# Side-chain substitutions in a nanobody designed against bacterial thioredoxin

A tryptophan immediately before the active-site cysteines was the most distinctive residue of the site on bacterial thioredoxin, a small redox protein. The binder was a nanobody, numbered here sequentially along its chain rather than by an antibody scheme. All structures and binding outcomes were predictions, with no affinity measured by experiment.

Target sequence: MAEQITDALFDAVVTKSTIPVLVDFWAPWCGPCRALGPTIDELAAEYEGRVRVVKMNVDENMATPAKFMVRSIPTIILFKNGEIVEQLSGAVPKETIAGILEAKALA

Starting nanobody: QVQLQESGGGLVQPGGSLRLSCAASGSIISYGNVGWYRQAPGKQREPVAISTADGKTKYAEPVKGRFTISRDNAQNKVYLQMNSLKPEDTAVYYCWLIDFLFYELSWGQGTQVTVSS

Folding the sequences together gives this model.
Amino acid sequence: MAEQITDALFDAVVTKSTIPVLVDFWAPWCGPCRALGPTIDELAAEYEGRVRVVKMNVDENMATPAKFMVRSIPTIILFKNGEIVEQLSGAVPKETIAGILEAKALA
Amino acid sequence: QVQLQESGGGLVQPGGSLRLSCAASGSIISYGNVGWYRQAPGKQREPVAISTADGKTKYAEPVKGRFTISRDNAQNKVYLQMNSLKPEDTAVYYCWLIDFLFYELSWGQGTQVTVSS
């Protein structure tokens, strides 16, 4: 299961991470976000140790989405060395996310 | 295009009150969650209050009992009544909206609140 993180934990978990971090911005009422959830959980398990895959509930943590100009949910952002390397909006297929992880996180 | 404009900030003495207002255009607040977050100089942004579309409210622990969030759906406005203000409430306050129809997040430019003698 992908870990839930907060505004307070973002710096320690994402910014200072020594491995790439994939962040899923979501909300419980958001149908497309709930549909994407299982895909994110599968990726968290498959990339354990190589890419840290986490979720942030924007209803409770609005400061981080605002900082990174996240204008819609679901939005997935890939961070590497504390910087954004890819941003995807909408419920994106697992294969598309995995391709980005292989090309931009692990290459 | 959604626009949020905050107003009502200013300088106030400890123990005083302020009422912040947030006017929304381009979106209907009754079809979304709205709230406030704040950022003090040199601090991380932190949540303040949430008003959900189904009428529930939630407050950050430091402001419980002192702040009240409310809506005026007819005027498409959100308010934050801030009572018993303390110096640690000094921050820029931002209104935000999450739109259920389009799953869009919006926030304003912020309004400064300063609590000092």

The tryptophan, target W29, lay among loops that also carried C30, V58 to E60 and V70 to I73, with helices supplying P32, M62 and A66. In the starting model, binder CDR3 residues Y103 and L105 formed backbone hydrogen bonds with target I73 and R71, respectively, while binder framework residues covered the helix around target M62. Each trial altered the running best, initially this design, and was compared with it.

## Trial 1: I98D and E104D

I98D with E104D was expected to reduce affinity greatly. Binder I98, in CDR3, had rested against target W29, V58 and D59, whereas E104 only grazed target R71 and S72. No reliable binding pose emerged. A carboxylate among nonpolar groups and beside target D59 was a plausible cause, although the substitutions were not separated.

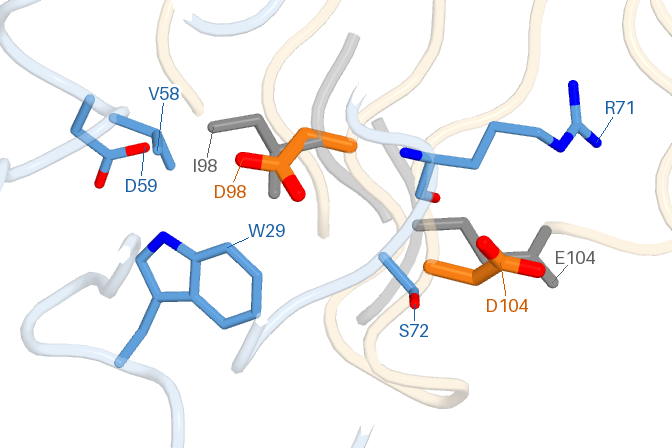
I98D and E104D near target W29, V58, D59, R71 and S72, with old side chains gray, new ones orange and target residues blue. Here and below, any dashes link polar atoms that lie close in one sampled model; the text goes by what most predictions agree on, which may be fewer bonds.

## Trial 2: I50S and L105F

Predicted binding was weaker with I50S and L105F. Binder I50, in CDR2, had lightly touched target D59 and E60, while L105 had nestled among target V58, M62, P65 and R71 to I73. The variant could not be placed confidently, leaving unclear whether the smaller serine or the bulkier phenylalanine mattered.

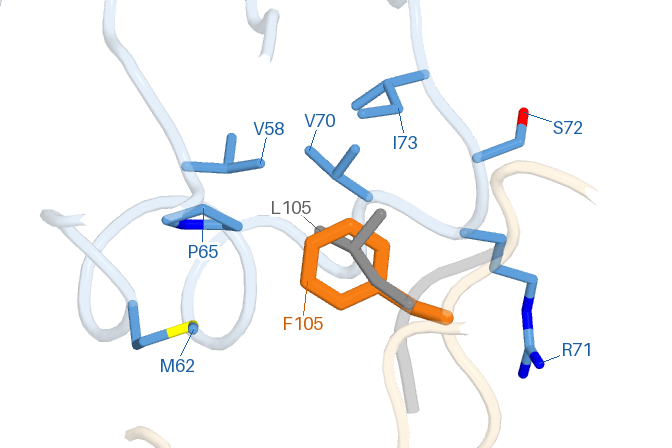
L105F beside target V58, M62, P65 and V70 to I73.

## Trial 3: D99W and F100L

Together, D99W and F100L were predicted to destabilize the complex. In CDR3, D99 had brushed target W29 and F100 had lain against it. Removing an aromatic partner or adding bulk next door may have disturbed that contact, but the new pose was too uncertain to tell.

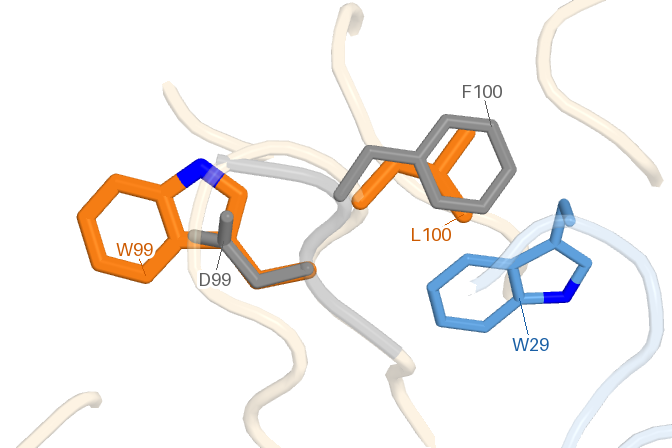
D99W and F100L beside target W29.

## Trial 4: L105F

L105F alone was expected to reduce affinity. The leucine's contacts between target M62 and I73 gave way to no dependable pose. Because phenylalanine preserved the nonpolar character, the difficulty probably lay in fitting a larger, rigid ring into this version of the interface.

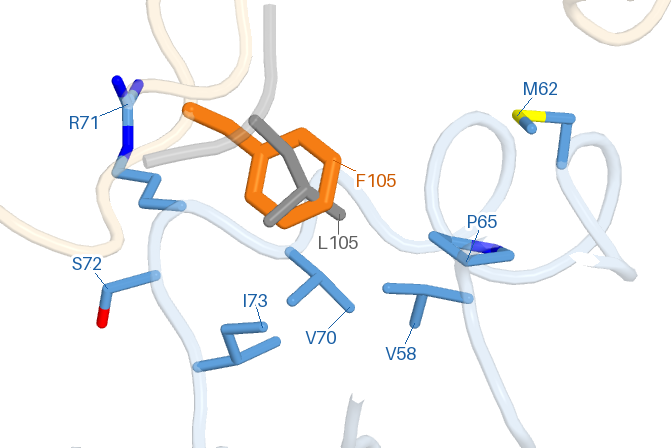
L105F among target V58, M62, P65 and V70 to I73.

## Trial 5: T52F

With T52F, predicted binding was stronger, and the variant became the running best. The CDR2 threonine had made no persistent contact, whereas phenylalanine just reached target D59. The ring may have extended the edge of the interface, although so light a contact explained little.

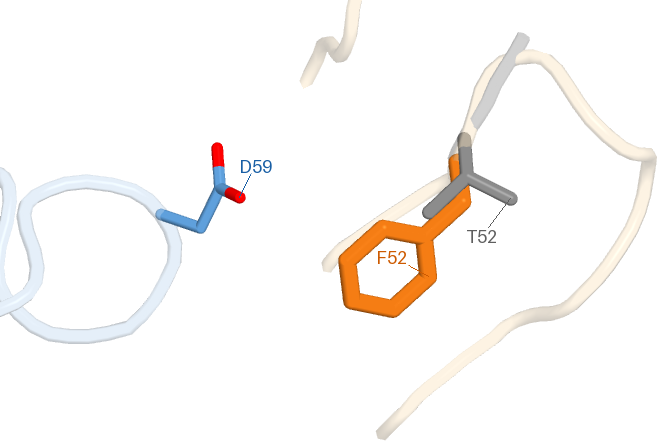
T52F near target D59.

## Trial 6: L105F

On the design carrying F52, L105F was predicted to destabilize the complex. Leucine had lain against target V58, M62 and the R71 loop, but the phenylalanine variant had no credible pose. The CDR2 change had apparently not helped to accommodate the ring.

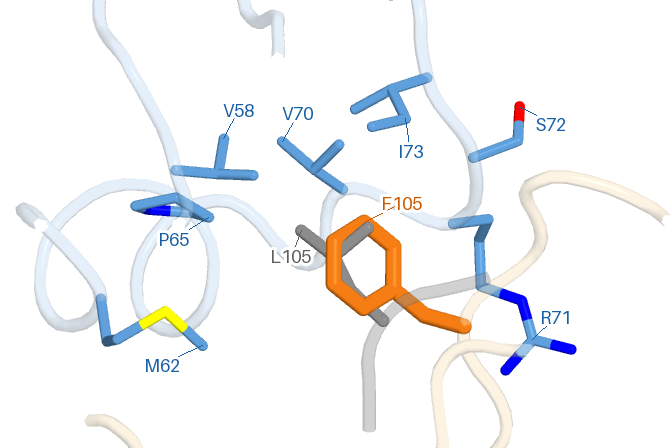
L105F with target V58, M62, P65 and V70 to I73.

## Trial 7: Y31E, F100H and L101R

The combination of Y31E, F100H and L101R was expected to enhance affinity and was carried forward. Binder H100 retained the phenylalanine's packing against target W29 and added a hydrogen bond to it, as a ring containing nitrogen can. Positions 31 in CDR1 and 101 in CDR3 made no lasting contact before or after. Histidine offered the most visible explanation, but its contribution was not isolated.

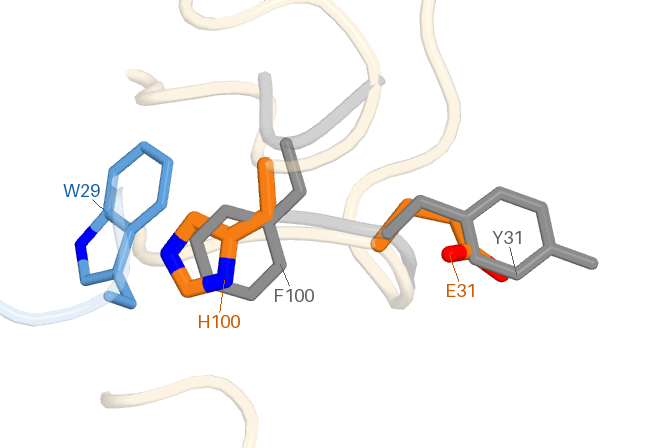
F100H and Y31E, shown with target W29.

## Trial 8: I50R and Y103V

Predicted binding was much weaker after I50R and Y103V, and the pose became indeterminate. Binder I50 had contacted target E60, while Y103 had spanned target W29, C30, P32 and I73. Valine was probably too short to cover that surface, although the long, charged arginine could also have interfered.

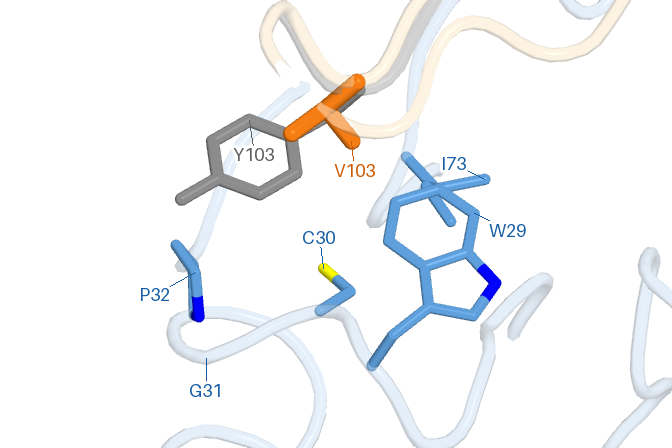
Y103V beside target W29 to P32 and I73.

## Trial 9: H100M and L105R

H100M with L105R was predicted to destabilize the complex severely. Methionine removed the ring that had hydrogen-bonded to target W29, and arginine put a charge where leucine had met target V58, M62 and I73. Either could have explained the absence of a reliable pose.

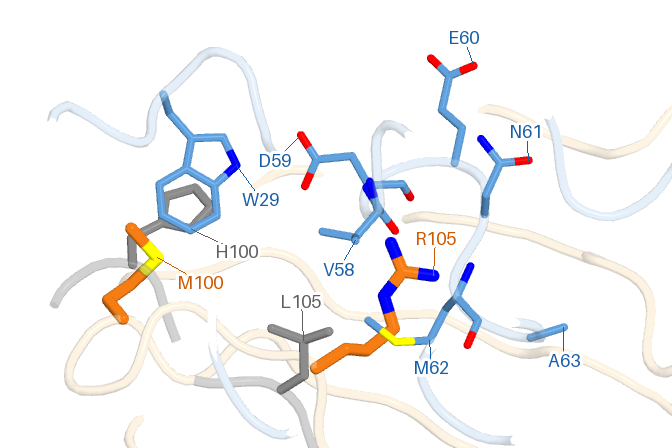
L105R and H100M laid onto the earlier design's pose, with target W29 and V58 to A63.

## Trial 10: I50V and K58T

Substituting I50V and K58T in CDR2 was expected to reduce affinity. Binder I50 had packed against target E60, and K58 had formed a salt bridge with it. Valine merely grazed target D59, and threonine made no sustained contact. The shorter side chains seemed to leave this acidic edge poorly engaged.

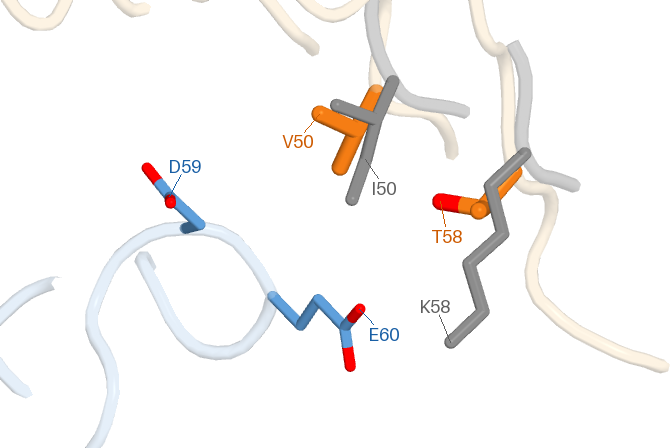
I50V and K58T near target D59 and E60.

## Trial 11: I28V and G32S

I28V and G32S were predicted to stabilize the complex, and both entered the running best. Neither CDR1 position touched the target consistently before or after, and binder Y37 lost contact with target A66. The contacts did not explain the gain.

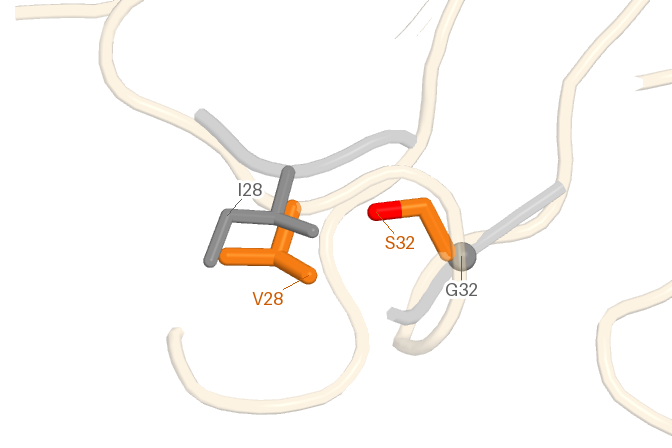
I28V and G32S, with no target residue close enough to be drawn.

## Trial 12: W96Y and L105F

Predicted binding was stronger with W96Y and L105F, and both were retained. Binder Y96, at the base of CDR3, contacted target M62 as tryptophan had. F105 kept the leucine's contacts, including the backbone bond to target R71, and also reached target V70. Binder Y37 gained a hydrogen bond to the target M62 backbone and F52 reached target E60, while W107 lost target M69 and R71.

The smaller residue at 96 may have made room for a ring that had previously been unfavorable. However, the substitutions from trials 7 and 11 were also new since L105F was last tried.

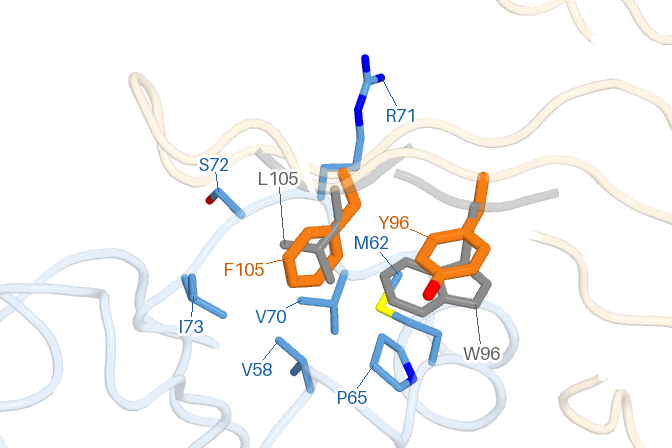
W96Y and L105F with target V58, M62, P65 and V70 to I73.

## Trial 13: F52N and F105D

F52N with F105D was expected to reduce affinity sharply. Binder N52 only brushed target D59, where phenylalanine had covered D59 and E60. D105 kept the backbone bond to target R71 and formed a salt bridge with it, but lost the nonpolar contacts with target V58, M62, V70 and I73, and the pose shifted. The ion pair apparently could not replace the lost packing.

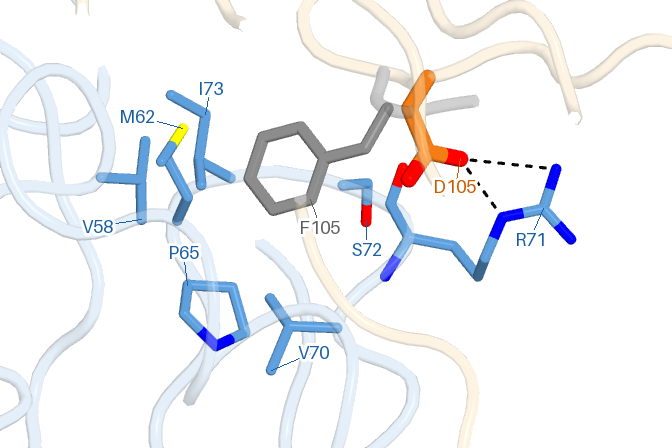
F105D beside target V58, M62, P65 and V70 to I73.

## Trial 14: Y103V and F105G

Y103V and F105G were predicted to destabilize the complex greatly, and no trustworthy pose remained. The two rings had covered the target from W29 and P32 across I73 to M62. Valine and glycine could still offer backbone hydrogen bonds in principle, but probably too little packing to support them.

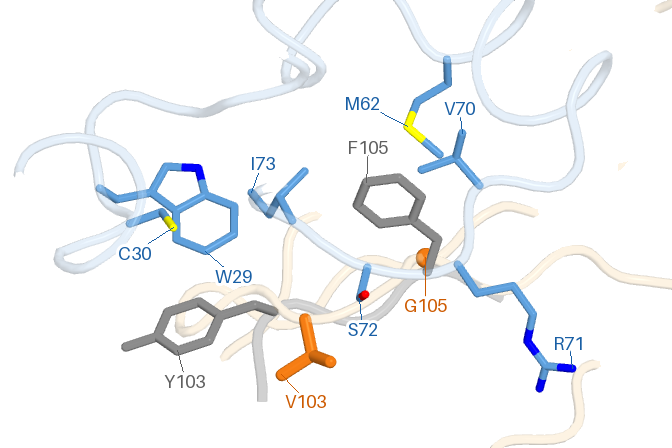
Y103V and F105G laid onto the earlier design's pose, with target W29, C30, M62 and V70 to I73.

## Trial 15: Y96F and Y103I

With Y96F and Y103I, predicted binding was far weaker and the pose unresolved. Binder position 96, against target M62, lost only a hydroxyl, whereas 103 lost the ring lying on target W29, C30 and P32. The latter seemed the likelier cause, though neither was tested alone.

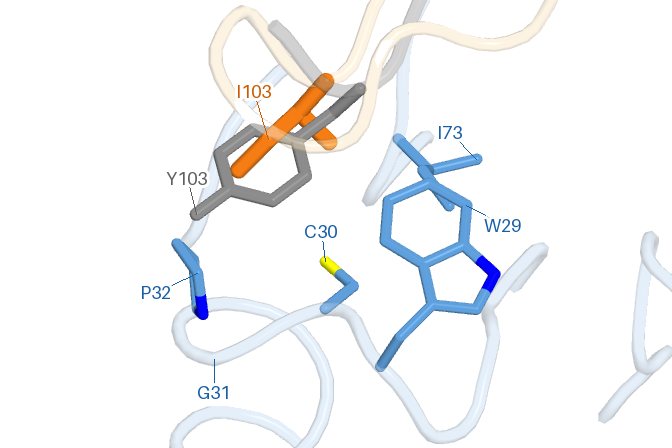
Y103I beside target W29 to P32 and I73.

## Trial 16: K58R, Y96W and D99S

K58R, Y96W and D99S together were expected to reduce affinity. Binder R58 touched target E60 but lacked the lysine's salt bridge, so preserving charge did not preserve the interaction. W96 still met target M62, and S99, like the aspartate, only grazed target W29. Binder I98 exchanged target M62 for I73, consistent with repacking around the restored tryptophan, but no single cause was established.

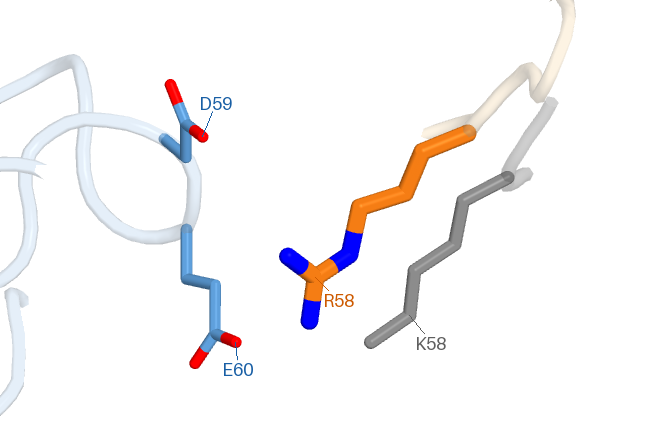
K58R near target D59 and E60.

## Trial 17: I98L

I98L was predicted to stabilize the complex and joined the running best. Isoleucine had contacted target W29, V58 and M62, whereas leucine retained only W29. Binder framework residues Y37, Q44 and P47 gained contacts with target A66, K67 and M62, respectively, while binder F52 and K58 lost packing against target E60. Moving the side-chain branch may have let the framework settle differently against the helix.

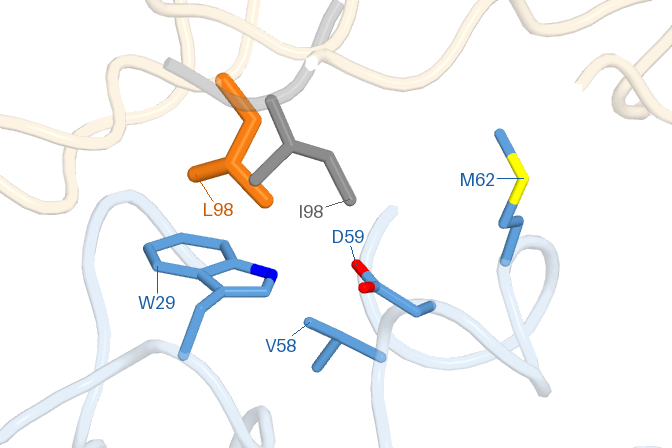
I98L with target W29, V58, D59 and M62.

## Trial 18: I50K

I50K alone made predicted binding much weaker. Isoleucine had by now come to rest against target M62; lysine instead hydrogen-bonded to the backbone of target D59 and E60. The framework contacts gained in the preceding trial disappeared, although binder F105 gained target M62 and P65. Despite the acidic neighbors, nonpolar packing appeared to suit position 50 better than a positive charge.

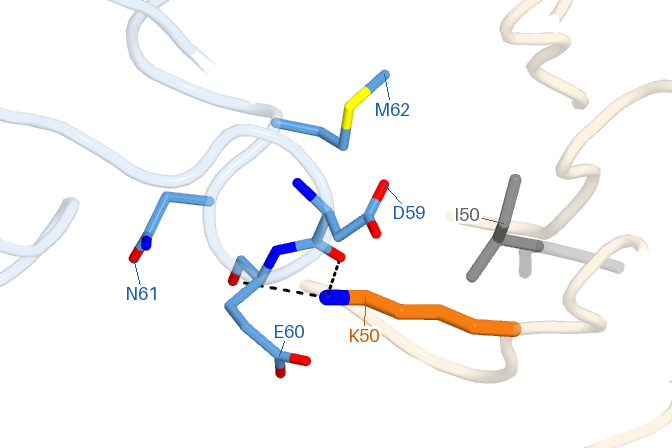
I50K beside target D59 to M62.

## Trial 19: Y103L

Y103L was expected to reduce affinity. Leucine preserved the contacts with target W29, C30, P32 and I73, as well as the backbone bond to I73. The loss therefore suggested that a broad, flat ring fitted this surface better than an aliphatic chain touching the same residues.

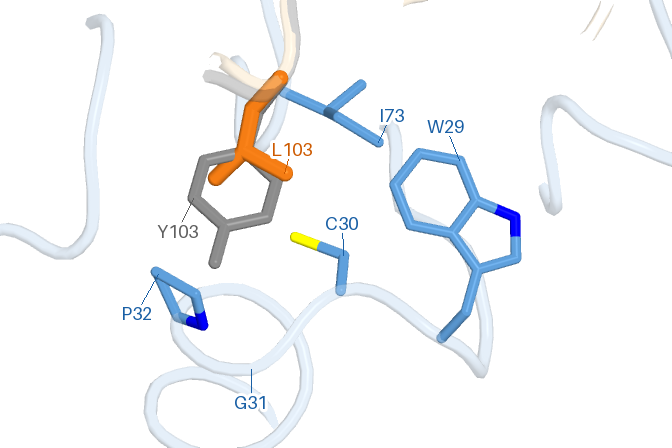
Y103L beside target W29 to P32 and I73.

## What the predictions favored at this site

The best design came from trial 17 and carried I28V, Y31E, G32S, T52F, W96Y, I98L, F100H, L101R and L105F. Its interface was modelled with confidence, and its predicted binding was much stronger than that of the starting nanobody.

Final nanobody: QVQLQESGGGLVQPGGSLRLSCAASGSVISESNVGWYRQAPGKQREPVAISFADGKTKYAEPVKGRFTISRDNAQNKVYLQMNSLKPEDTAVYYCYLLDHRFYEFSWGQGTQVTVSS

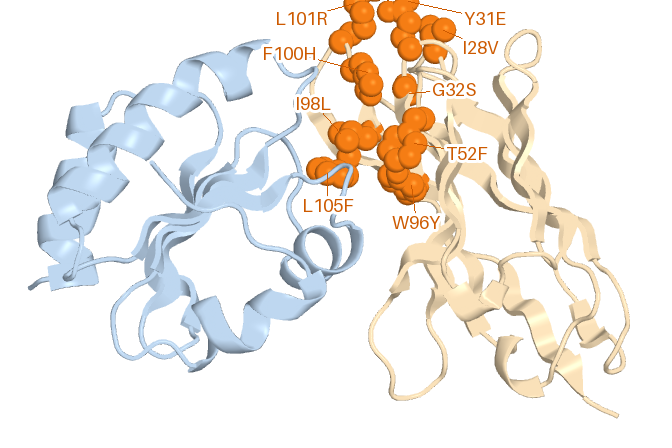
The final complex, with the target pale blue, the binder pale orange and side chains differing from the start as orange spheres.

The predictions favored a CDR3 that paired its backbone with target R71 and I73 and supported those bonds with large nonpolar side chains. Binder position 103 was best served by tyrosine over target W29, C30 and P32. Position 105 needed a hydrophobe against target V58 and I73, with phenylalanine favored only in a later background that included Y96. Target W29 was further covered by binder L98 and H100.

Around target M62, the models favored binder Y37, P47, I50 and Y96. At the acidic edge, they favored binder F52 against target D59 and lysine at binder 58, which ended hydrogen-bonded to the target E60 backbone.

The changes to avoid were aliphatic residues at binder 103, charges at 50, 98 or 105, and glycine at 105, although several were tested only in combination. In these predictions, new polar bonds did not compensate for lost nonpolar packing.